Designing a minibinder against a peptidase C39-like domain

An aspartate on a loop, just beyond a helix that carries both acidic and oily side chains, is the landmark of this site. The target is a peptidase C39-like domain-containing protein from Chloroflexota, possibly one domain of it, and the binder is a helical protein of 70 residues. All structures and outcomes here are computed, not measured, so each comparison is a prediction about binding.

Target: MPRHLLVPYYRQNKPGYCLAACAQMVLAYSGTFRNQEELAVQLGVQPYLGAPARNIHRLAESTNQVITESGALETLGEWLNNDVPVIAFVQAGELPYWRGQQLQHAVVIVGIDQETVWILDPDTGLEPVSVGLDDFMLAWSELDNLCAIIT

Starting binder: MEARLREVLDRILERRPFAESAYTSVAELAKIRYKERGLSFEEAKSIIEDLFKKYGLKKLEEVLDYVERN

The starting binder faces the target with its first two helices and the loop between them. Each variant is built on the working design, the best so far, and compared with it. Mutations are always in the binder, and every residue named from position 70 upward is the target's.

1. What happens when Glu28 goes to Ile and Arg33 to Asn, both in helix 2? Result: the variant scores far below the working design and has no reliable pose. Glu28 hydrogen-bonds to the target backbone at Leu73 and Glu74, which isoleucine's side chain cannot do. Arg33 forms a salt bridge with Asp134, which neutral asparagine cannot. Either loss could be responsible.

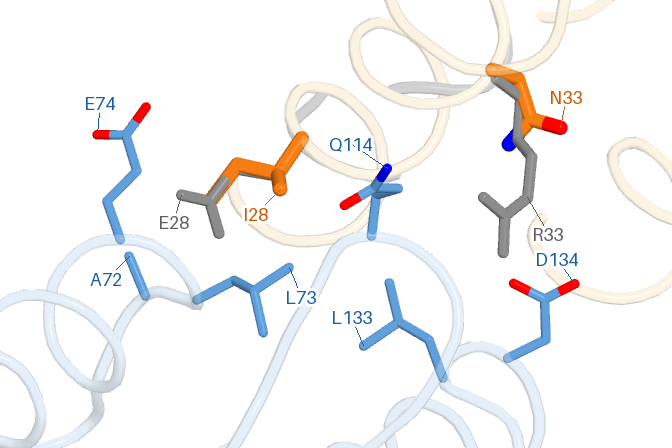
Glu28 to Ile and Arg33 to Asn near Leu73, Glu74 and Asp134, with old side chains gray, new ones orange and target residues blue. These views use one predicted model apiece and draw its polar contacts as dashes; only those that persist from model to model count as bonds in the text.

2. How about Arg16 to Gln in the first loop, with Thr24 to Gly in helix 2? Result: this pair scores far below, and its placement is uncertain. Glutamine lacks the charge that pairs Arg16 with the target's Asp144. Glycine gives up the side chain resting on Ala72 and may also loosen the helix.

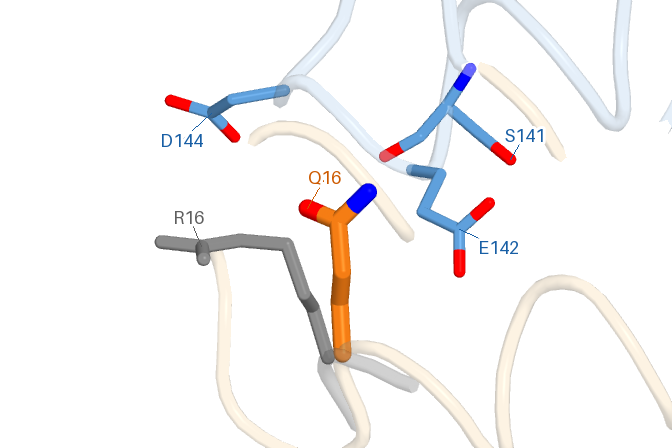
Arg16 to Gln, laid onto the earlier pose, near Ser141, Glu142 and Asp144.

3. What does Glu28 to Arg do alone? Result: it scores far below, with no dependable pose. Glu28 lies near the target's Glu74, so a positive charge might seem attractive. But arginine's side chain cannot accept hydrogen bonds from backbone NH groups, and those bonds probably outweigh the repulsion.

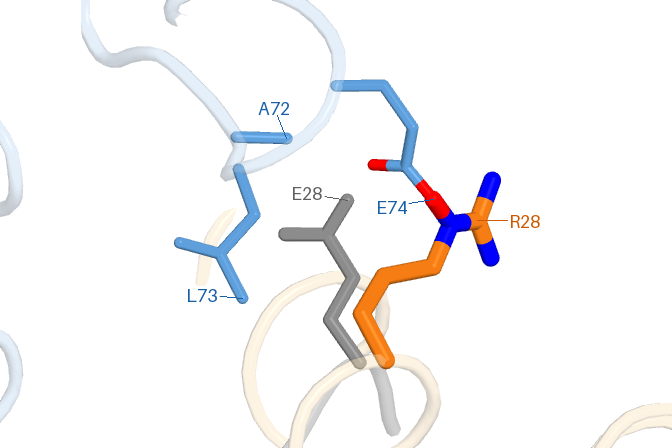
Glu28 to Arg beside Ala72, Leu73 and Glu74.

4. What follows from Arg16 to Lys? Result: the two designs score about level, and the working design stays. Lysine keeps both the packing and the salt bridge with the target's Asp144, although binder Ser21 loses its hydrogen bond there. Either long, positive side chain appears to serve.

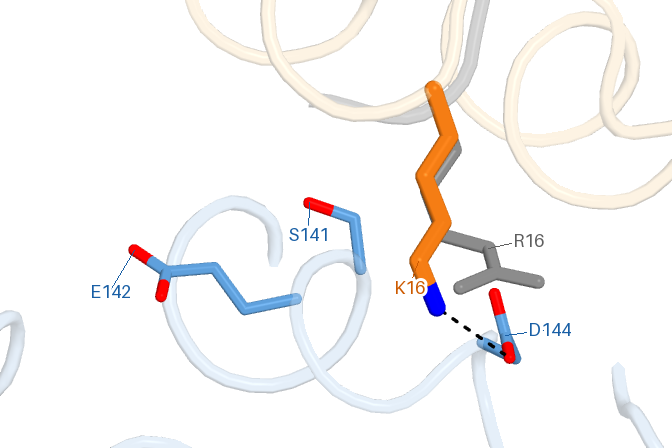
Arg16 to Lys near Ser141, Glu142 and Asp144.

5. How does Ser25 to Ile, in helix 2, fare? Result: it scores far below, and no clear binding arrangement emerges. Serine hydrogen-bonds to the target's Asn145. Isoleucine removes that polar group and adds branched bulk, which may crowd the spot.

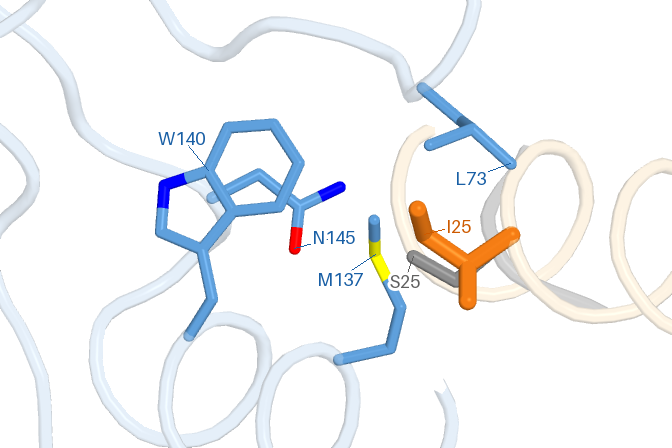
Ser25 to Ile among Leu73, Met137, Trp140 and Asn145.

6. What about Ser25 to Asp, with Ile12 to Thr in helix 1? Result: the variant scores far below and cannot be placed reliably. Threonine offers less hydrophobic surface than the isoleucine lying against the target's Ser141. Aspartate brings negative charge to Asn145, on an already acidic face. Both are plausible causes.

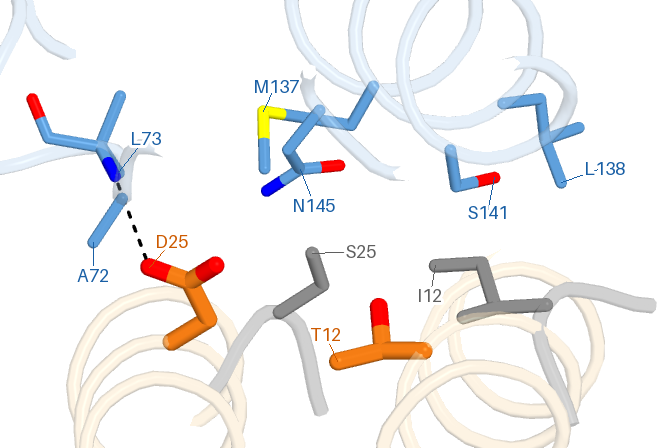
Ser25 to Asp and Ile12 to Thr near Met137, Ser141 and Asn145.

7. What comes of Ser21 to Thr with Ser25 to Asn, a turn apart in helix 2? Result: the pair scores above the working design and replaces it. Thr21 keeps serine's hydrogen bond to the target's Asp144. Asn25 keeps the bond to Asn145 and also reaches Met137, while binder Arg37 gains a salt bridge with Glu115. Slightly larger, neutral polar groups may fill the space better, though neither mutation is tested alone.

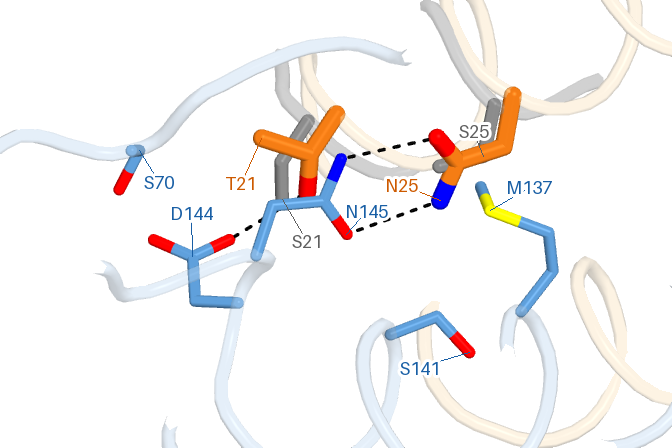
Ser21 to Thr and Ser25 to Asn near Met137, Asp144 and Asn145.

8. What does Thr24 to Trp do? Result: it scores about the same and is not kept. Thr24 now only grazes the target's Ala72, and tryptophan finds no lasting partner. A few contacts slip elsewhere, but this position seems to lie at the margin of the interface.

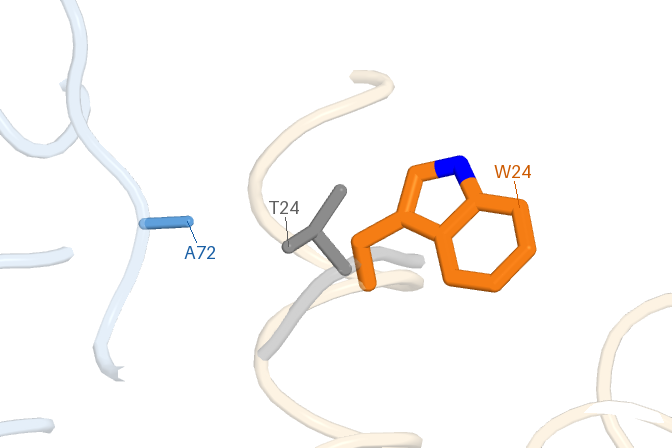
Thr24 to Trp near Ala72.

9. How do Ile12 to Gln and Arg15 to Met fare in helix 1? Result: together they score below the working design. Gln12 adds a hydrogen bond to the target backbone at Asp134 and leans on Leu138. Met15, however, forfeits arginine's salt bridges with Glu94 and Glu142, and binder Thr21 loses its bond to Asp144. The lost pairings probably outweigh the gains.

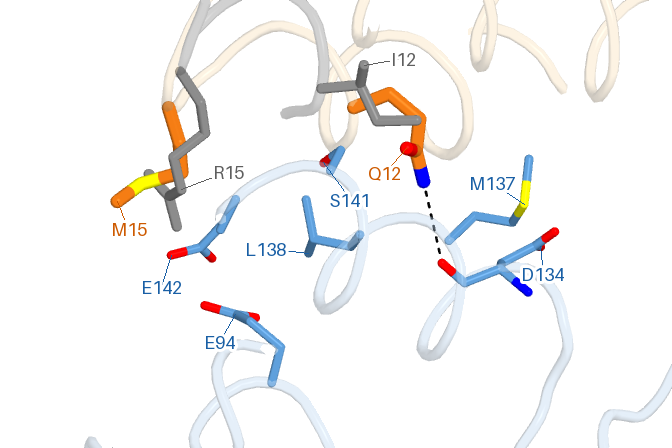
Ile12 to Gln and Arg15 to Met near Glu94, Asp134, Leu138 and Glu142.

10. What happens with Glu49 to Val, in helix 3? Result: it scores above, and Val49 joins the working design. Neither residue makes steady contact with the target, while binder Arg33 and Arg37 each lose a polar interaction, so the contacts do not explain the gain. Shedding negative charge might help against an acidic partner.

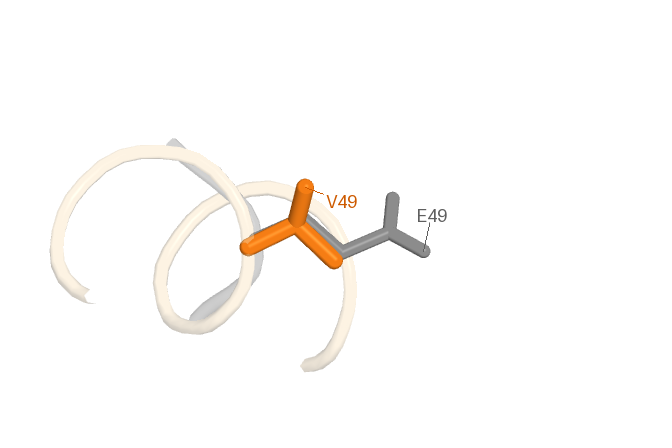
Glu49 to Val, with no target residue close enough to draw.

11. What about Leu29 to Phe with Glu36 to Asp, both in helix 2? Result: this variant scores far below. Phe29 keeps leucine's packing against the target's Leu133 and Met137 and also meets Asp134. The shorter Asp36 leaves Gln114 and sits near the like charge of Glu115. That repulsion may be the cost, though the ring's bulk could contribute.

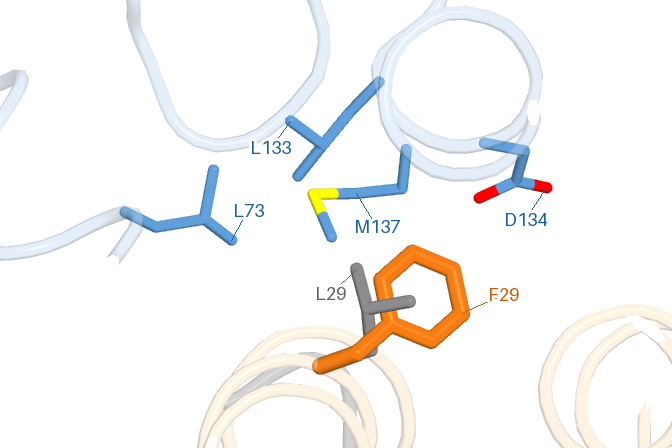
Leu29 to Phe beside Leu73, Leu133, Asp134 and Met137.

12. What follows from Arg15 to Leu, with Ala19 to Glu in the first loop? Result: the pair scores far below. Leu15 still touches the target's Glu142 but cannot pair with its charge. Ala19 only brushes Asp144, and Glu19 holds no contact. Binder Arg16 also loses its salt bridge with Asp144, and new packing by Pro17 and Phe18 apparently cannot compensate.

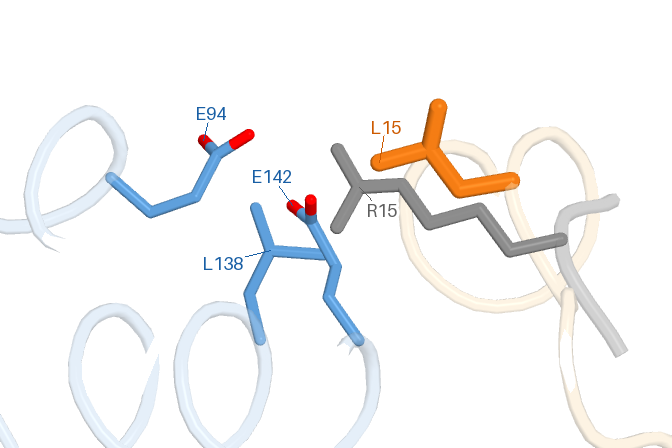
Arg15 to Leu near Glu94, Leu138 and Glu142.

13. How about Glu36 to Arg, with Arg37 to Phe in the loop after helix 2? Result: the variant scores below the working design. Arg36 gains a salt bridge with the target's Glu115 but leaves Gln114. Phe37 gives up arginine's hydrogen bond to the Gln114 backbone and scarcely reaches Asp134. The hold on Gln114 may matter more than an added charge pair.

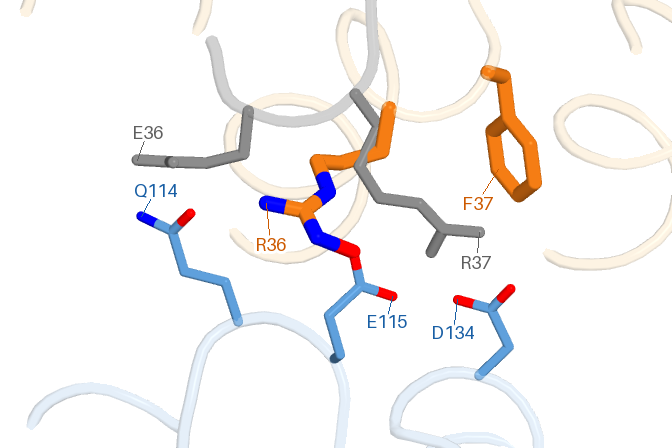
Glu36 to Arg and Arg37 to Phe near Gln114, Glu115 and Asp134, with the old binder laid onto the new pose.

14. What does Glu28 to Tyr do? Result: it scores far below. The ring rests against the target's Leu73 and Glu74, but the hydrogen bonds to their backbone disappear. As with isoleucine and arginine, the likely problem is the missing carboxylate.

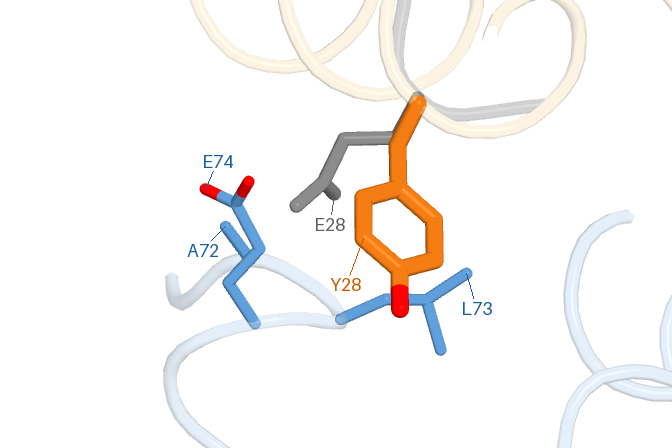
Glu28 to Tyr beside Ala72, Leu73 and Glu74.

15. And Glu36 to Tyr? Result: this too scores far below, without a trustworthy pose. Glutamate lies against the target's Gln114, and a rigid ring may fit there poorly. One modest contact does not fully explain so large a drop.

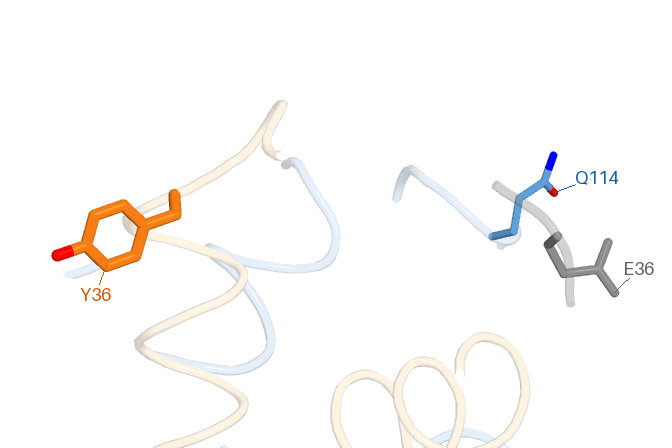
Glu36 to Tyr, laid onto the earlier pose, near Gln114.

16. What comes of Arg15 to Lys, with Tyr66 to His in helix 4? Result: the variant scores above and becomes the working design. Unlike methionine or leucine, Lys15 preserves the salt bridge with the target's Glu142, and binder Arg16 now lies against that residue too. Tyr66 hardly reaches Glu74, and His66 has no steady partner. Which mutation brings the gain is unresolved.

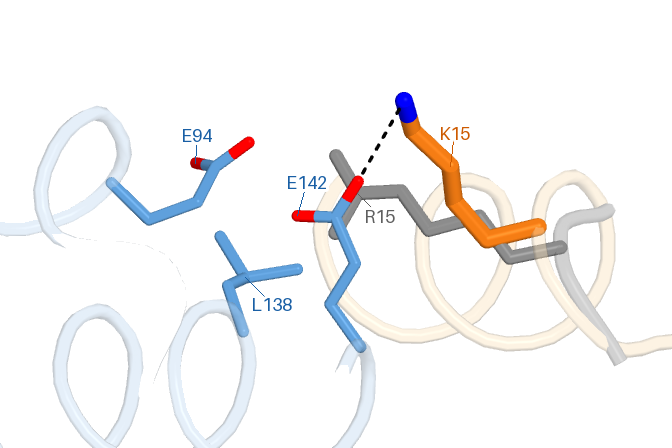
Arg15 to Lys near Glu94, Leu138 and Glu142.

17. How do Thr21 to Tyr and Arg37 to His fare? Result: they score far below the working design. Tyr21 lies against the target's Ser70 and Asp144 but loses threonine's hydrogen bond to Asp144. His37 stays on Glu115 but loses the bond to the Gln114 backbone.

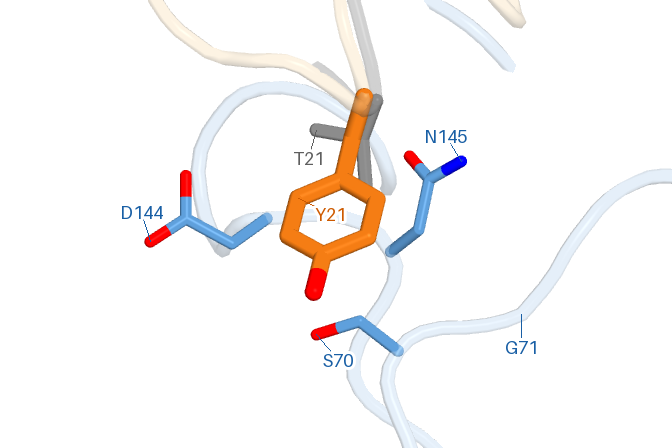
Thr21 to Tyr near Ser70, Gly71, Asp144 and Asn145.

18. What does Thr21 to Tyr do by itself? Result: it scores far below, so this mutation is enough for a large drop. The ring meets the target's Ser70 and Asn145, again without the bond to Asp144. Tyrosine probably holds its hydroxyl too far out to replace serine's or threonine's.

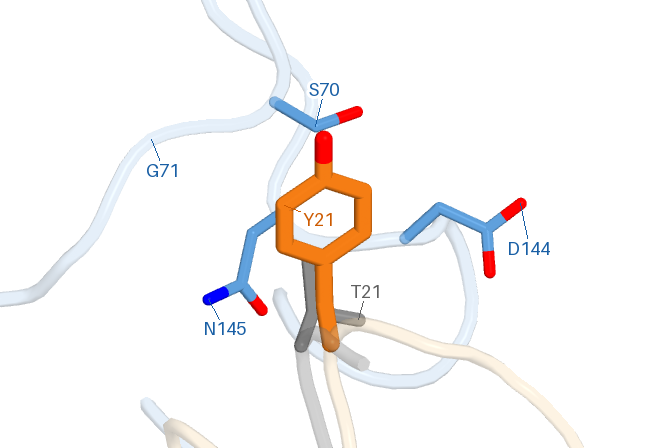
Thr21 to Tyr alone, near Ser70, Gly71, Asp144 and Asn145.

The best design overall is variant 16, which carries Arg15 to Lys, Ser21 to Thr, Ser25 to Asn, Glu49 to Val and Tyr66 to His. It scores far above the starting binder, and its interface is predicted with confidence.

Final binder: MEARLREVLDRILEKRPFAETAYTNVAELAKIRYKERGLSFEEAKSIIVDLFKKYGLKKLEEVLDHVERN

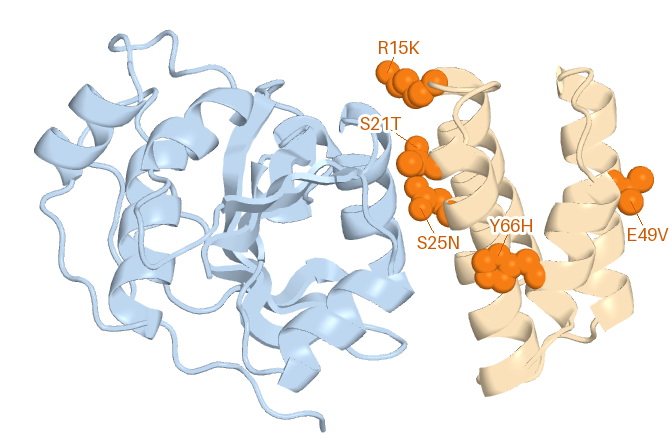
The final complex, with the target pale blue, the binder pale orange and side chains that differ from the start as orange spheres.

What does this target want from a binder? The predictions favor positive side chains along its acidic face: arginine or lysine at binder positions 15 and 16, for the target's Glu142 and Asp144. In the final model, binder Arg4, Arg11 and Arg33 add salt bridges to Asp134, Asp135 and Glu94, while Val8, Ile12 and Leu29 cover Leu138, Ser141, Leu133 and Met137.

They also favor compact, neutral hydrogen-bonding residues at binder positions 21 and 25, with threonine and asparagine the best pair tried, facing Asp144 and Asn145. Glutamate is preferred at 28, where it bonds to the backbone of Leu73 and Glu74 despite the like charge nearby. At the Gln114 loop, the binder's Glu36 and Arg37 do better than the alternatives tried.

The predictions argue against tyrosine at binder positions 21, 28 and 36, isoleucine at 25 and arginine at 28. Uncharged residues at 15 or 16 also fare poorly, though only paired mutations test them. On this site, extra packing generally scores below a well-placed hydrogen bond or salt bridge when one is traded for the other.